Interviewer: What is the target, and where is the site?

Designer: It is a flavin reductase family protein from Corynebacterium tapiri. The binder, a nanobody, sits against several strands and their adjoining loops. Every structure and binding effect here is computed, not measured.

Interviewer: The target sequence is: MRRKLTVPTIADVYRAIPTPITAVAARVGEQDIAMVLSSFVALSDDPALVGISVKRGSSTWPLLREATSLGINILTGGHSGLIDSYSLPSHERLVGSTYRADAGAIIIADAPTSLVCHIEREIEMGDHIFVVLAVDNVLHDPKIGRPIVHHQRRVTELMEYQI

The starting nanobody is: QVQLQESGGGLVQAGGSLRLSCAASGRVDNIFRMGWYRQAPGKERELVATIYNVGNARYADSVRGRFTIARDNAKNTVYLQMNSLNPEDTAVYYCNALIIRPRRAESYDYWGQGTQVTVSS

Predicted structure:
Amino acid sequence: MRRKLTVPTIADVYRAIPTPITAVAARVGEQDIAMVLSSFVALSDDPALVGISVKRGSSTWPLLREATSLGINILTGGHSGLIDSYSLPSHERLVGSTYRADAGAIIIADAPTSLVCHIEREIEMGDHIFVVLAVDNVLHDPKIGRPIVHHQRRVTELMEYQI
Amino acid sequence: QVQLQESGGGLVQAGGSLRLSCAASGRVDNIFRMGWYRQAPGKERELVATIYNVGNARYADSVRGRFTIARDNAKNTVYLQMNSLNPEDTAVYYCNALIIRPRRAESYDYWGQGTQVTVSS
Repeated sequence: MRRKLTVPTIADVYRAIPTPITAVAARVGEQDIAMVLSSFVALSDDPALVGISVKRGSSTWPLLREATSLGINILTGGHSGLIDSYSLPSHERLVGSTYRADAGAIIIADAPTSLVCHIEREIEMGDHIFVVLAVDNVLHDPKIGRPIVHHQRRVTELMEYQI
Repeated sequence: QVQLQESGGGLVQAGGSLRLSCAASGRVDNIFRMGWYRQAPGKERELVATIYNVGNARYADSVRGRFTIARDNAKNTVYLQMNSLNPEDTAVYYCNALIIRPRRAESYDYWGQGTQVTVSS
């Protein structure tokens, strides 16, 4: 609860909206680069397109955008170490993770869904860049855990409802 | 287990064409990508072309514009159309299938036995 009367910022309002947690990762040169984002959106089935929103000032995106192929990995509670690594240099974030590269795209172990993508276009959108990516391949195993979401500065798991 | 059966190799004159085929059988439902590699005498095996489930293809620079990879999902078969062949394309060509399991990111490579392509000058 607030301790004083304040008007919520637009950022406060956005934090109240639950979002999926993903890792965007690629091998660029000799470094394995990762960025954890909560801005993933499915855009189109045909052609298969997805989107992510990144800050213009990101120090990580300029590295990842050089990859010919990118992995987008839907994370679970088992990936908390990776989620907590966002304060590390981008090439150090995967040290405690199990993963593999395929043609530069990084596929993180035990993600229920991984997408292999390439950048279709980048669109400037205020203080962010919206990145449209074409999906080249998919790994999906619905038996692997539940996706986690970012909500009110917290990470939580989804619960099934029987309605 | 995946089994790969290659066909279509042979002898061809420089400038000619060949089409390689690779049929996959067994547990084919989880193939992540298929592709062709080649190995010339005294050289390491090198990537020629790959194709993903959604149909996107990637090519080695040395074959771009001359080779085309395609797949027939109904037959679990990939093809390599090789045009404008030159003697440097002479090699054993191997079909490869890669399975990646999300659990632990485990991967399994399966290889055909190879088919000889010989390009005479």

Numbering is sequential along each chain, not by an antibody scheme. How do they meet?

Designer: The binder's CDR1 lays Phe32 against a patch including target Asn137 and Leu139, while its Arg33 forms a salt bridge with target Asp102. CDR2 meets target Asp136 and Asn137, and CDR3 reaches target Arg100 and the loops.

Interviewer: Could changing binder asparagine 56 to serine and proline 102 to asparagine boost affinity?

Designer: Yes, predicted binding improves, and both enter the parent sequence. Ser56 keeps the hydrogen bond to target Asp136. Asn102 retains proline's backbone bond to target Asp110, adds hydrogen bonds to the backbone of target Ala111 and Pro112, and gains contact with Leu139 and Ile144. Those additions plausibly explain the gain, though neither substitution is tested alone.

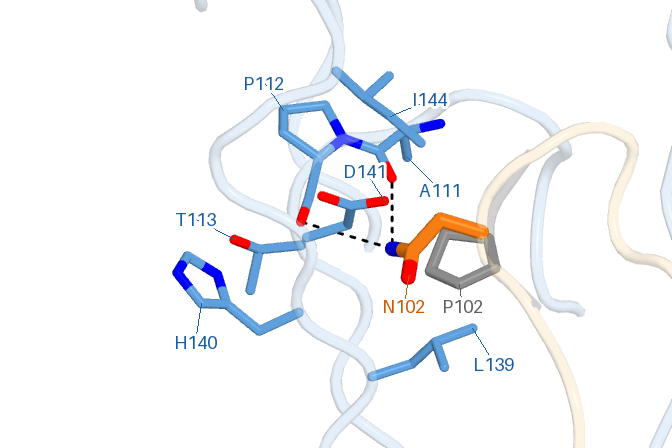
Binder proline 102 (gray) to asparagine (orange), with target residues in blue, including Ala111, Pro112 and Leu139. Dashes in these pictures mark polar contacts in a single prediction; some don't hold up in repeat predictions, and the text doesn't count them.

Interviewer: Consider phenylalanine 32 to tryptophan with asparagine 102 to lysine. Does that raise, lower or preserve binding?

Designer: It lowers predicted binding sharply, leaving no reliable placement. Tryptophan may crowd the patch around target Asn137, and lysine may be too long to reproduce asparagine's bonds to the target backbone.

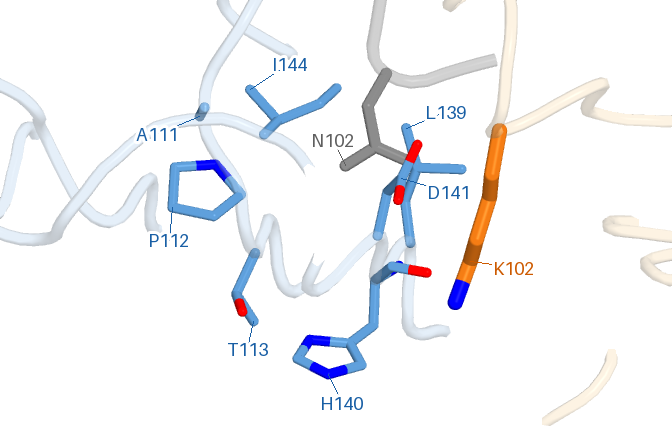
Asparagine 102 to lysine, overlaid on the parent's pose, with target Ala111, Pro112 and Asp141.

Interviewer: Do tyrosine 52 to histidine and asparagine 53 to serine loosen the binder's hold?

Designer: Yes, the predicted hold is far weaker, and the binding position uncertain. In the parent, these CDR2 residues hydrogen-bond to target Asp102 and Asn137, respectively. Serine may be too short to reach Asn137.

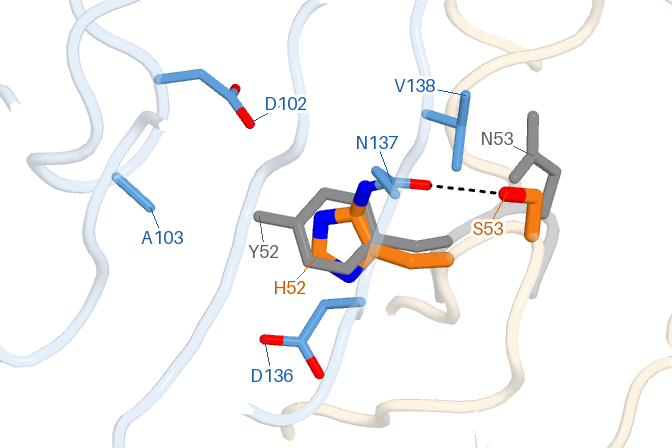
Tyrosine 52 to histidine and asparagine 53 to serine, with target Asp102, Asp136 and Asn137.

Interviewer: Could valine 28 to isoleucine and phenylalanine 32 to leucine strengthen binding?

Designer: No, modelled binding falls steeply, with no trustworthy complex. Binder Val28 has no steady target contact, so suspicion falls on position 32, where leucine may fit less well than a flat ring.

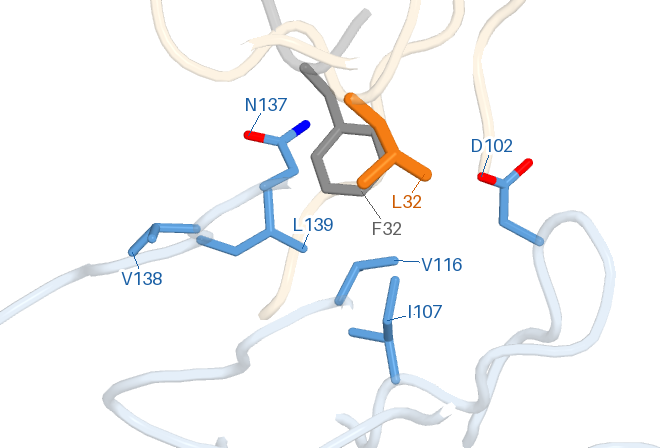
Phenylalanine 32 to leucine, with target Ile107, Asn137 and Leu139.

Interviewer: Take tyrosine 52 to serine with arginine 103 to isoleucine. Does binding rise, fall or hold?

Designer: It is predicted to rise, and both join the parent sequence. Ser52 trades tyrosine's hydrogen bond to target Asp102 for one to the backbone of Asp136. In CDR3, Ile103 rests against target Ile144, which arginine only grazes, pairing two hydrophobic side chains. Either could help. Binder Phe32 also exchanges contact with target Ile107 for Val138.

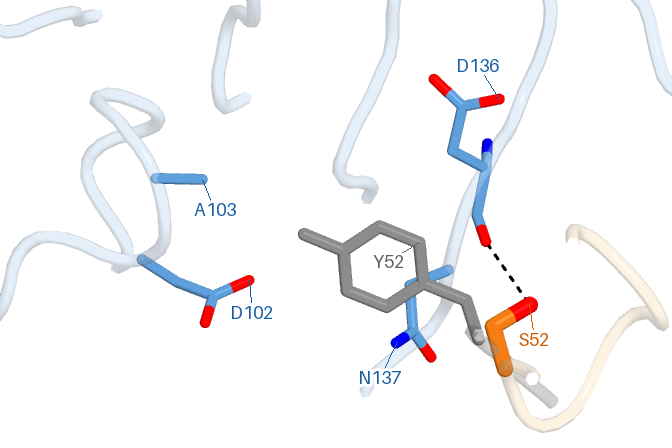
Tyrosine 52 to serine, with target Asp102, Asp136 and Asn137.

Interviewer: Do arginine 33 to lysine and asparagine 102 to tyrosine weaken the hold?

Designer: Yes, greatly in the prediction, which cannot place this mutant confidently. Lysine keeps the charge but may miss arginine's salt bridge to target Asp102, while tyrosine may crowd the target loops.

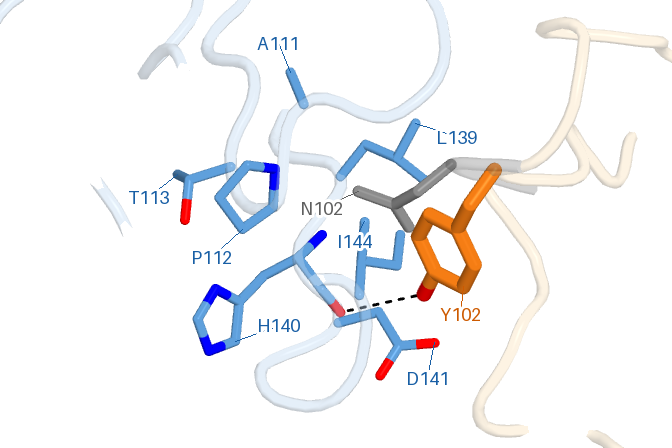
Asparagine 102 to tyrosine, with target Ala111, Pro112 and Ile144.

Interviewer: Could arginine 101 to threonine and glutamate 106 to lysine boost affinity?

Designer: No, predicted binding stays about level, and the parent sequence stands. Before and after, these CDR3 positions only brush target Leu139 and Arg100, respectively, which may explain their tolerance of altered charge. Binder Asn53 loses its bond to target Asn137 without evident cost.

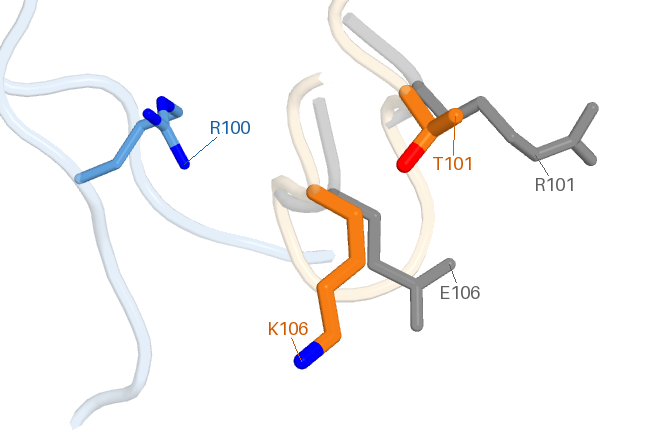
Arginine 101 to threonine and glutamate 106 to lysine, with target Arg100.

Interviewer: Consider aspartate 29 to threonine with leucine 98 to valine. Is binding raised, lowered or preserved?

Designer: Raised, by prediction, and both carry forward. Neither position, in CDR1 and CDR3 respectively, steadily touches the target before or after. Binder Ser107 shifts from hydrogen bonding with target Arg100 to lying against it, but the contacts do not explain the gain.

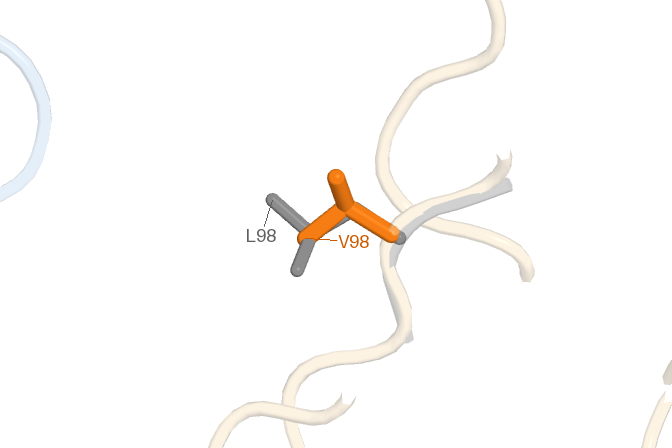
Leucine 98 to valine, with no target residue close enough to draw.

Interviewer: Do phenylalanine 32 to serine and asparagine 102 to tyrosine reduce the grip?

Designer: Yes, the computed grip is far weaker, with no dependable pose. Serine removes the ring lying against target Asn137 and Val138, and tyrosine removes the amide that bonds to target Ala111 and Pro112. Either loss could be responsible.

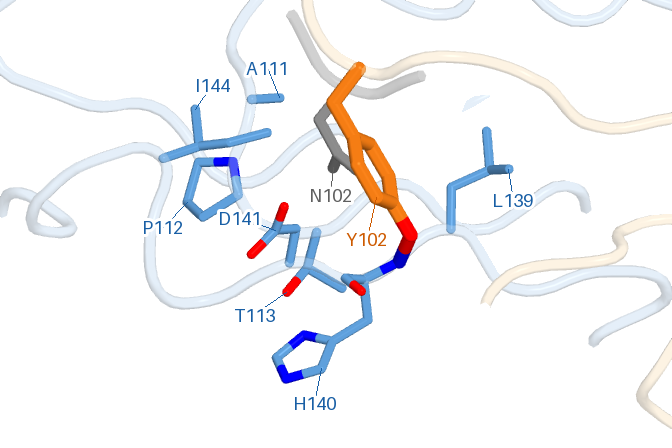
Asparagine 102 to tyrosine, with target Pro112, Leu139 and Asp141.

Interviewer: Could serine 52 to asparagine and serine 107 to aspartate improve binding?

Designer: No, predicted binding drops sharply, and no convincing complex emerges. Asparagine may disrupt serine's close approach to the backbone of target Asp136. Aspartate might complement target Arg100, but could also be repelled by target Asp102.

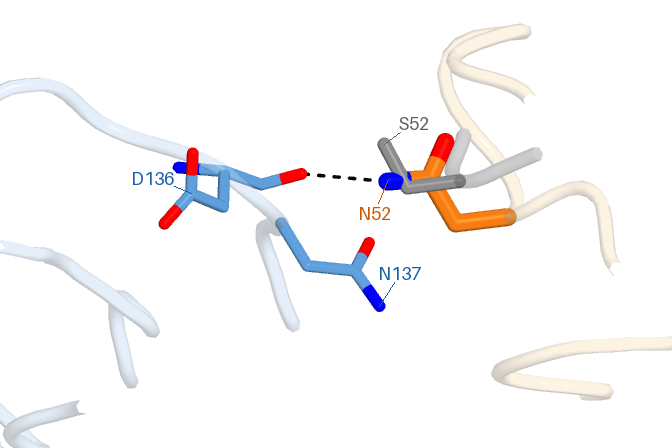
Serine 52 to asparagine, with target Asp136 and Asn137.

Interviewer: Take asparagine 53 to tyrosine with serine 107 to tyrosine. Which way does binding go?

Designer: Far down, in the model. Tyr53 touches target Val138 and bonds to Asn137 through its own backbone, but asparagine's side-chain bonds to both are gone. Binder Tyr107 still contacts target Arg100, while binder Ile100 loses that contact. Added bulk seems a poor exchange.

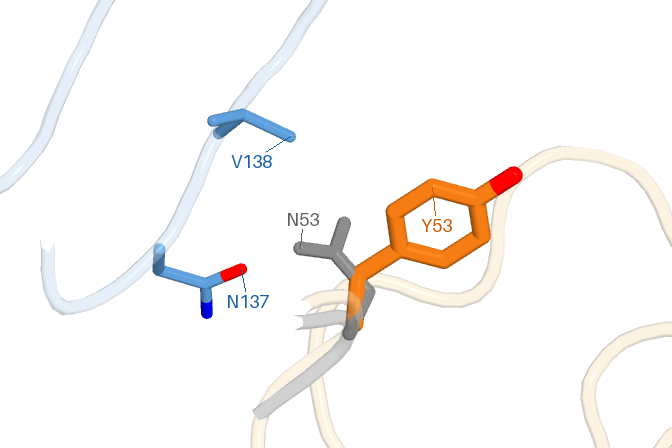
Asparagine 53 to tyrosine, with target Asn137 and Val138.

Interviewer: Do phenylalanine 32 to tyrosine and alanine 105 to proline loosen the hold?

Designer: Yes, the predicted hold is much weaker despite new contacts. Tyr32 adds a hydrogen bond to target Asp102, and Pro105 gains contact with target Tyr99 and Ile107. However, binder Arg104 loses its backbone bond to target Asp110. Proline may constrain CDR3 awkwardly, or burying tyrosine's hydroxyl may be costly.

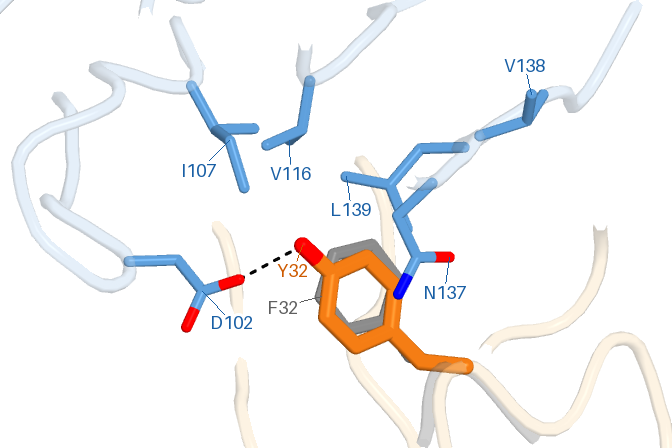
Phenylalanine 32 to tyrosine, with target Asp102, Asn137 and Leu139.

Interviewer: Could arginine 33 to histidine and asparagine 102 to tryptophan boost affinity?

Designer: No, expected affinity plunges, and the mutant has no clear placement. Histidine, shorter and mostly neutral, probably forfeits the salt bridge to target Asp102. Tryptophan may not fit where asparagine meets the target loops.

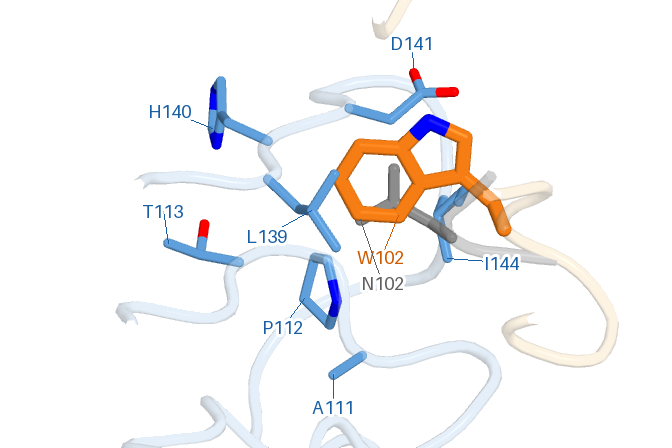
Asparagine 102 to tryptophan, with target Ala111, Pro112 and Ile144.

Interviewer: Consider isoleucine 100 to serine with arginine 101 to tyrosine. Does binding rise, fall or hold?

Designer: It is predicted to fall. Isoleucine lies against target Arg100 and Leu139; serine still touches Leu139 but hydrogen-bonds to Arg100 instead. Binder position 101 remains peripheral, so lost hydrophobic surface is a plausible cause. Binder Asn53 also loses its bond to target Asn137, though an earlier mutant tolerates that.

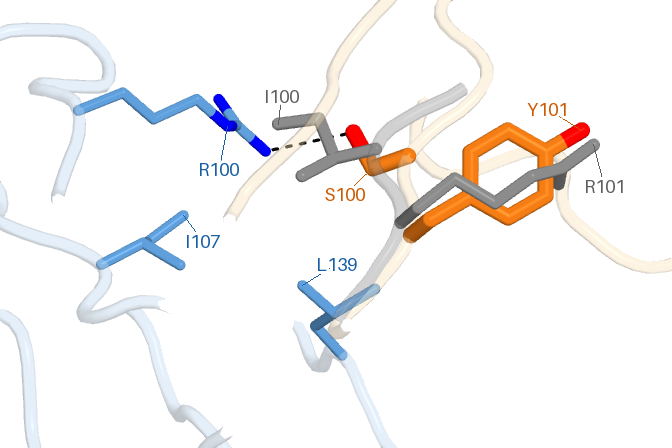
Isoleucine 100 to serine and arginine 101 to tyrosine, with target Arg100, Ile107 and Leu139.

Interviewer: Do phenylalanine 32 to histidine and serine 107 to tyrosine weaken the grip?

Designer: Yes, the modelled grip is far weaker, with no reliable arrangement. Histidine's smaller, more polar ring may sit poorly against target Val138, and tyrosine may crowd target Arg100.

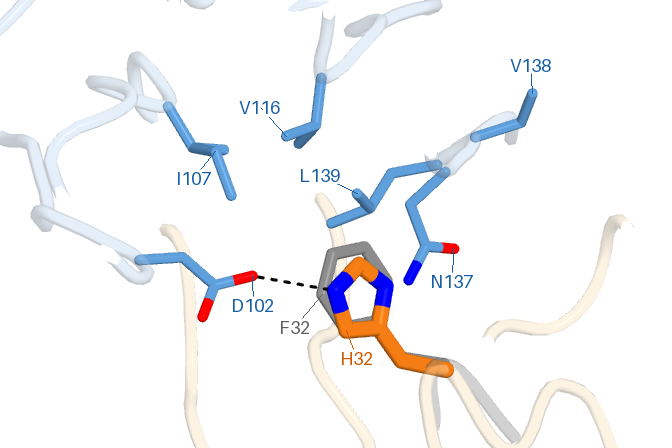
Phenylalanine 32 to histidine, with target Asn137, Val138 and Leu139.

Interviewer: Could valine 54 to leucine and serine 107 to glutamate strengthen binding?

Designer: No, predicted binding declines. In CDR2, Leu54 extends valine's contacts with target Asp136 and Val138 to Val135 and Asn137. Binder Glu107 gains a salt bridge with target Arg100 but lies near target Asp102. That repulsion, or leucine's bulk, may outweigh the additions.

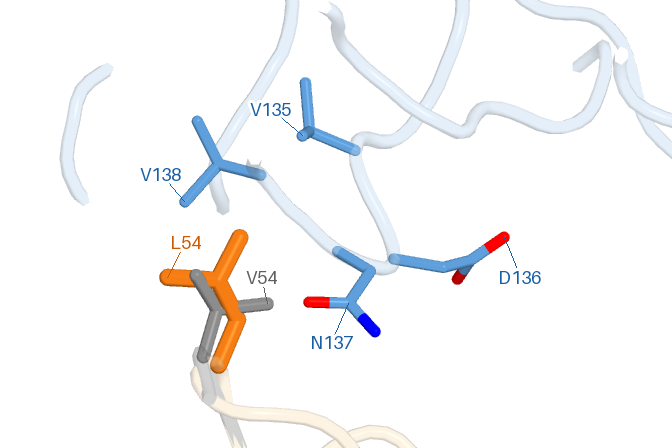
Valine 54 to leucine, with target Val135, Asp136, Asn137 and Val138.

Interviewer: Which design comes out best?

Designer: The one carrying Thr29, Ser52, Ser56, Val98, Asn102 and Ile103. It is predicted to bind far better than the start, with moderate confidence in its interface. Its sequence is: QVQLQESGGGLVQAGGSLRLSCAASGRVTNIFRMGWYRQAPGKERELVATISNVGSARYADSVRGRFTIARDNAKNTVYLQMNSLNPEDTAVYYCNAVIIRNIRAESYDYWGQGTQVTVSS

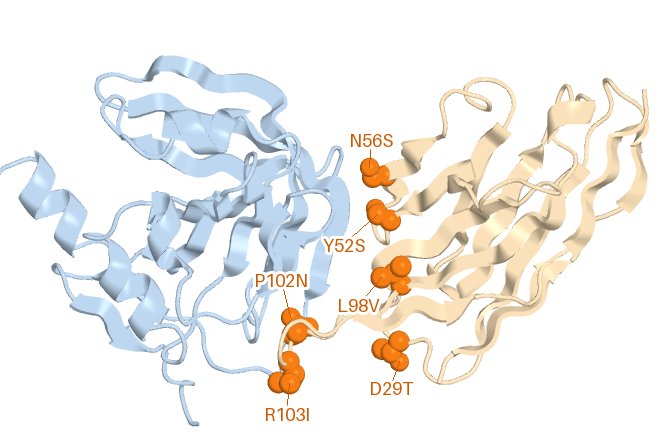
The final complex, with the target pale blue, the binder pale orange and side chains that differ from the start as orange spheres.

Interviewer: What does this target want from a binder?

Designer: The predictions favor compact polar side chains that reach its backbone: binder Ser52 and Asn53 along the target strand from Asp136 to Val138, and binder Asn102 at target Ala111 and Pro112. They also favor hydrophobic contact from binder Phe32, Ile100 and Ile103 against target Val138, Leu139 and Ile144, respectively, and binder Arg33 opposite target Asp102.

On the binder, they disfavor replacing Phe32 or Arg33, large residues at 53 or 102, and acidic or bulky ones at 107. Because the substitutions all come in pairs, each single-position preference remains an inference.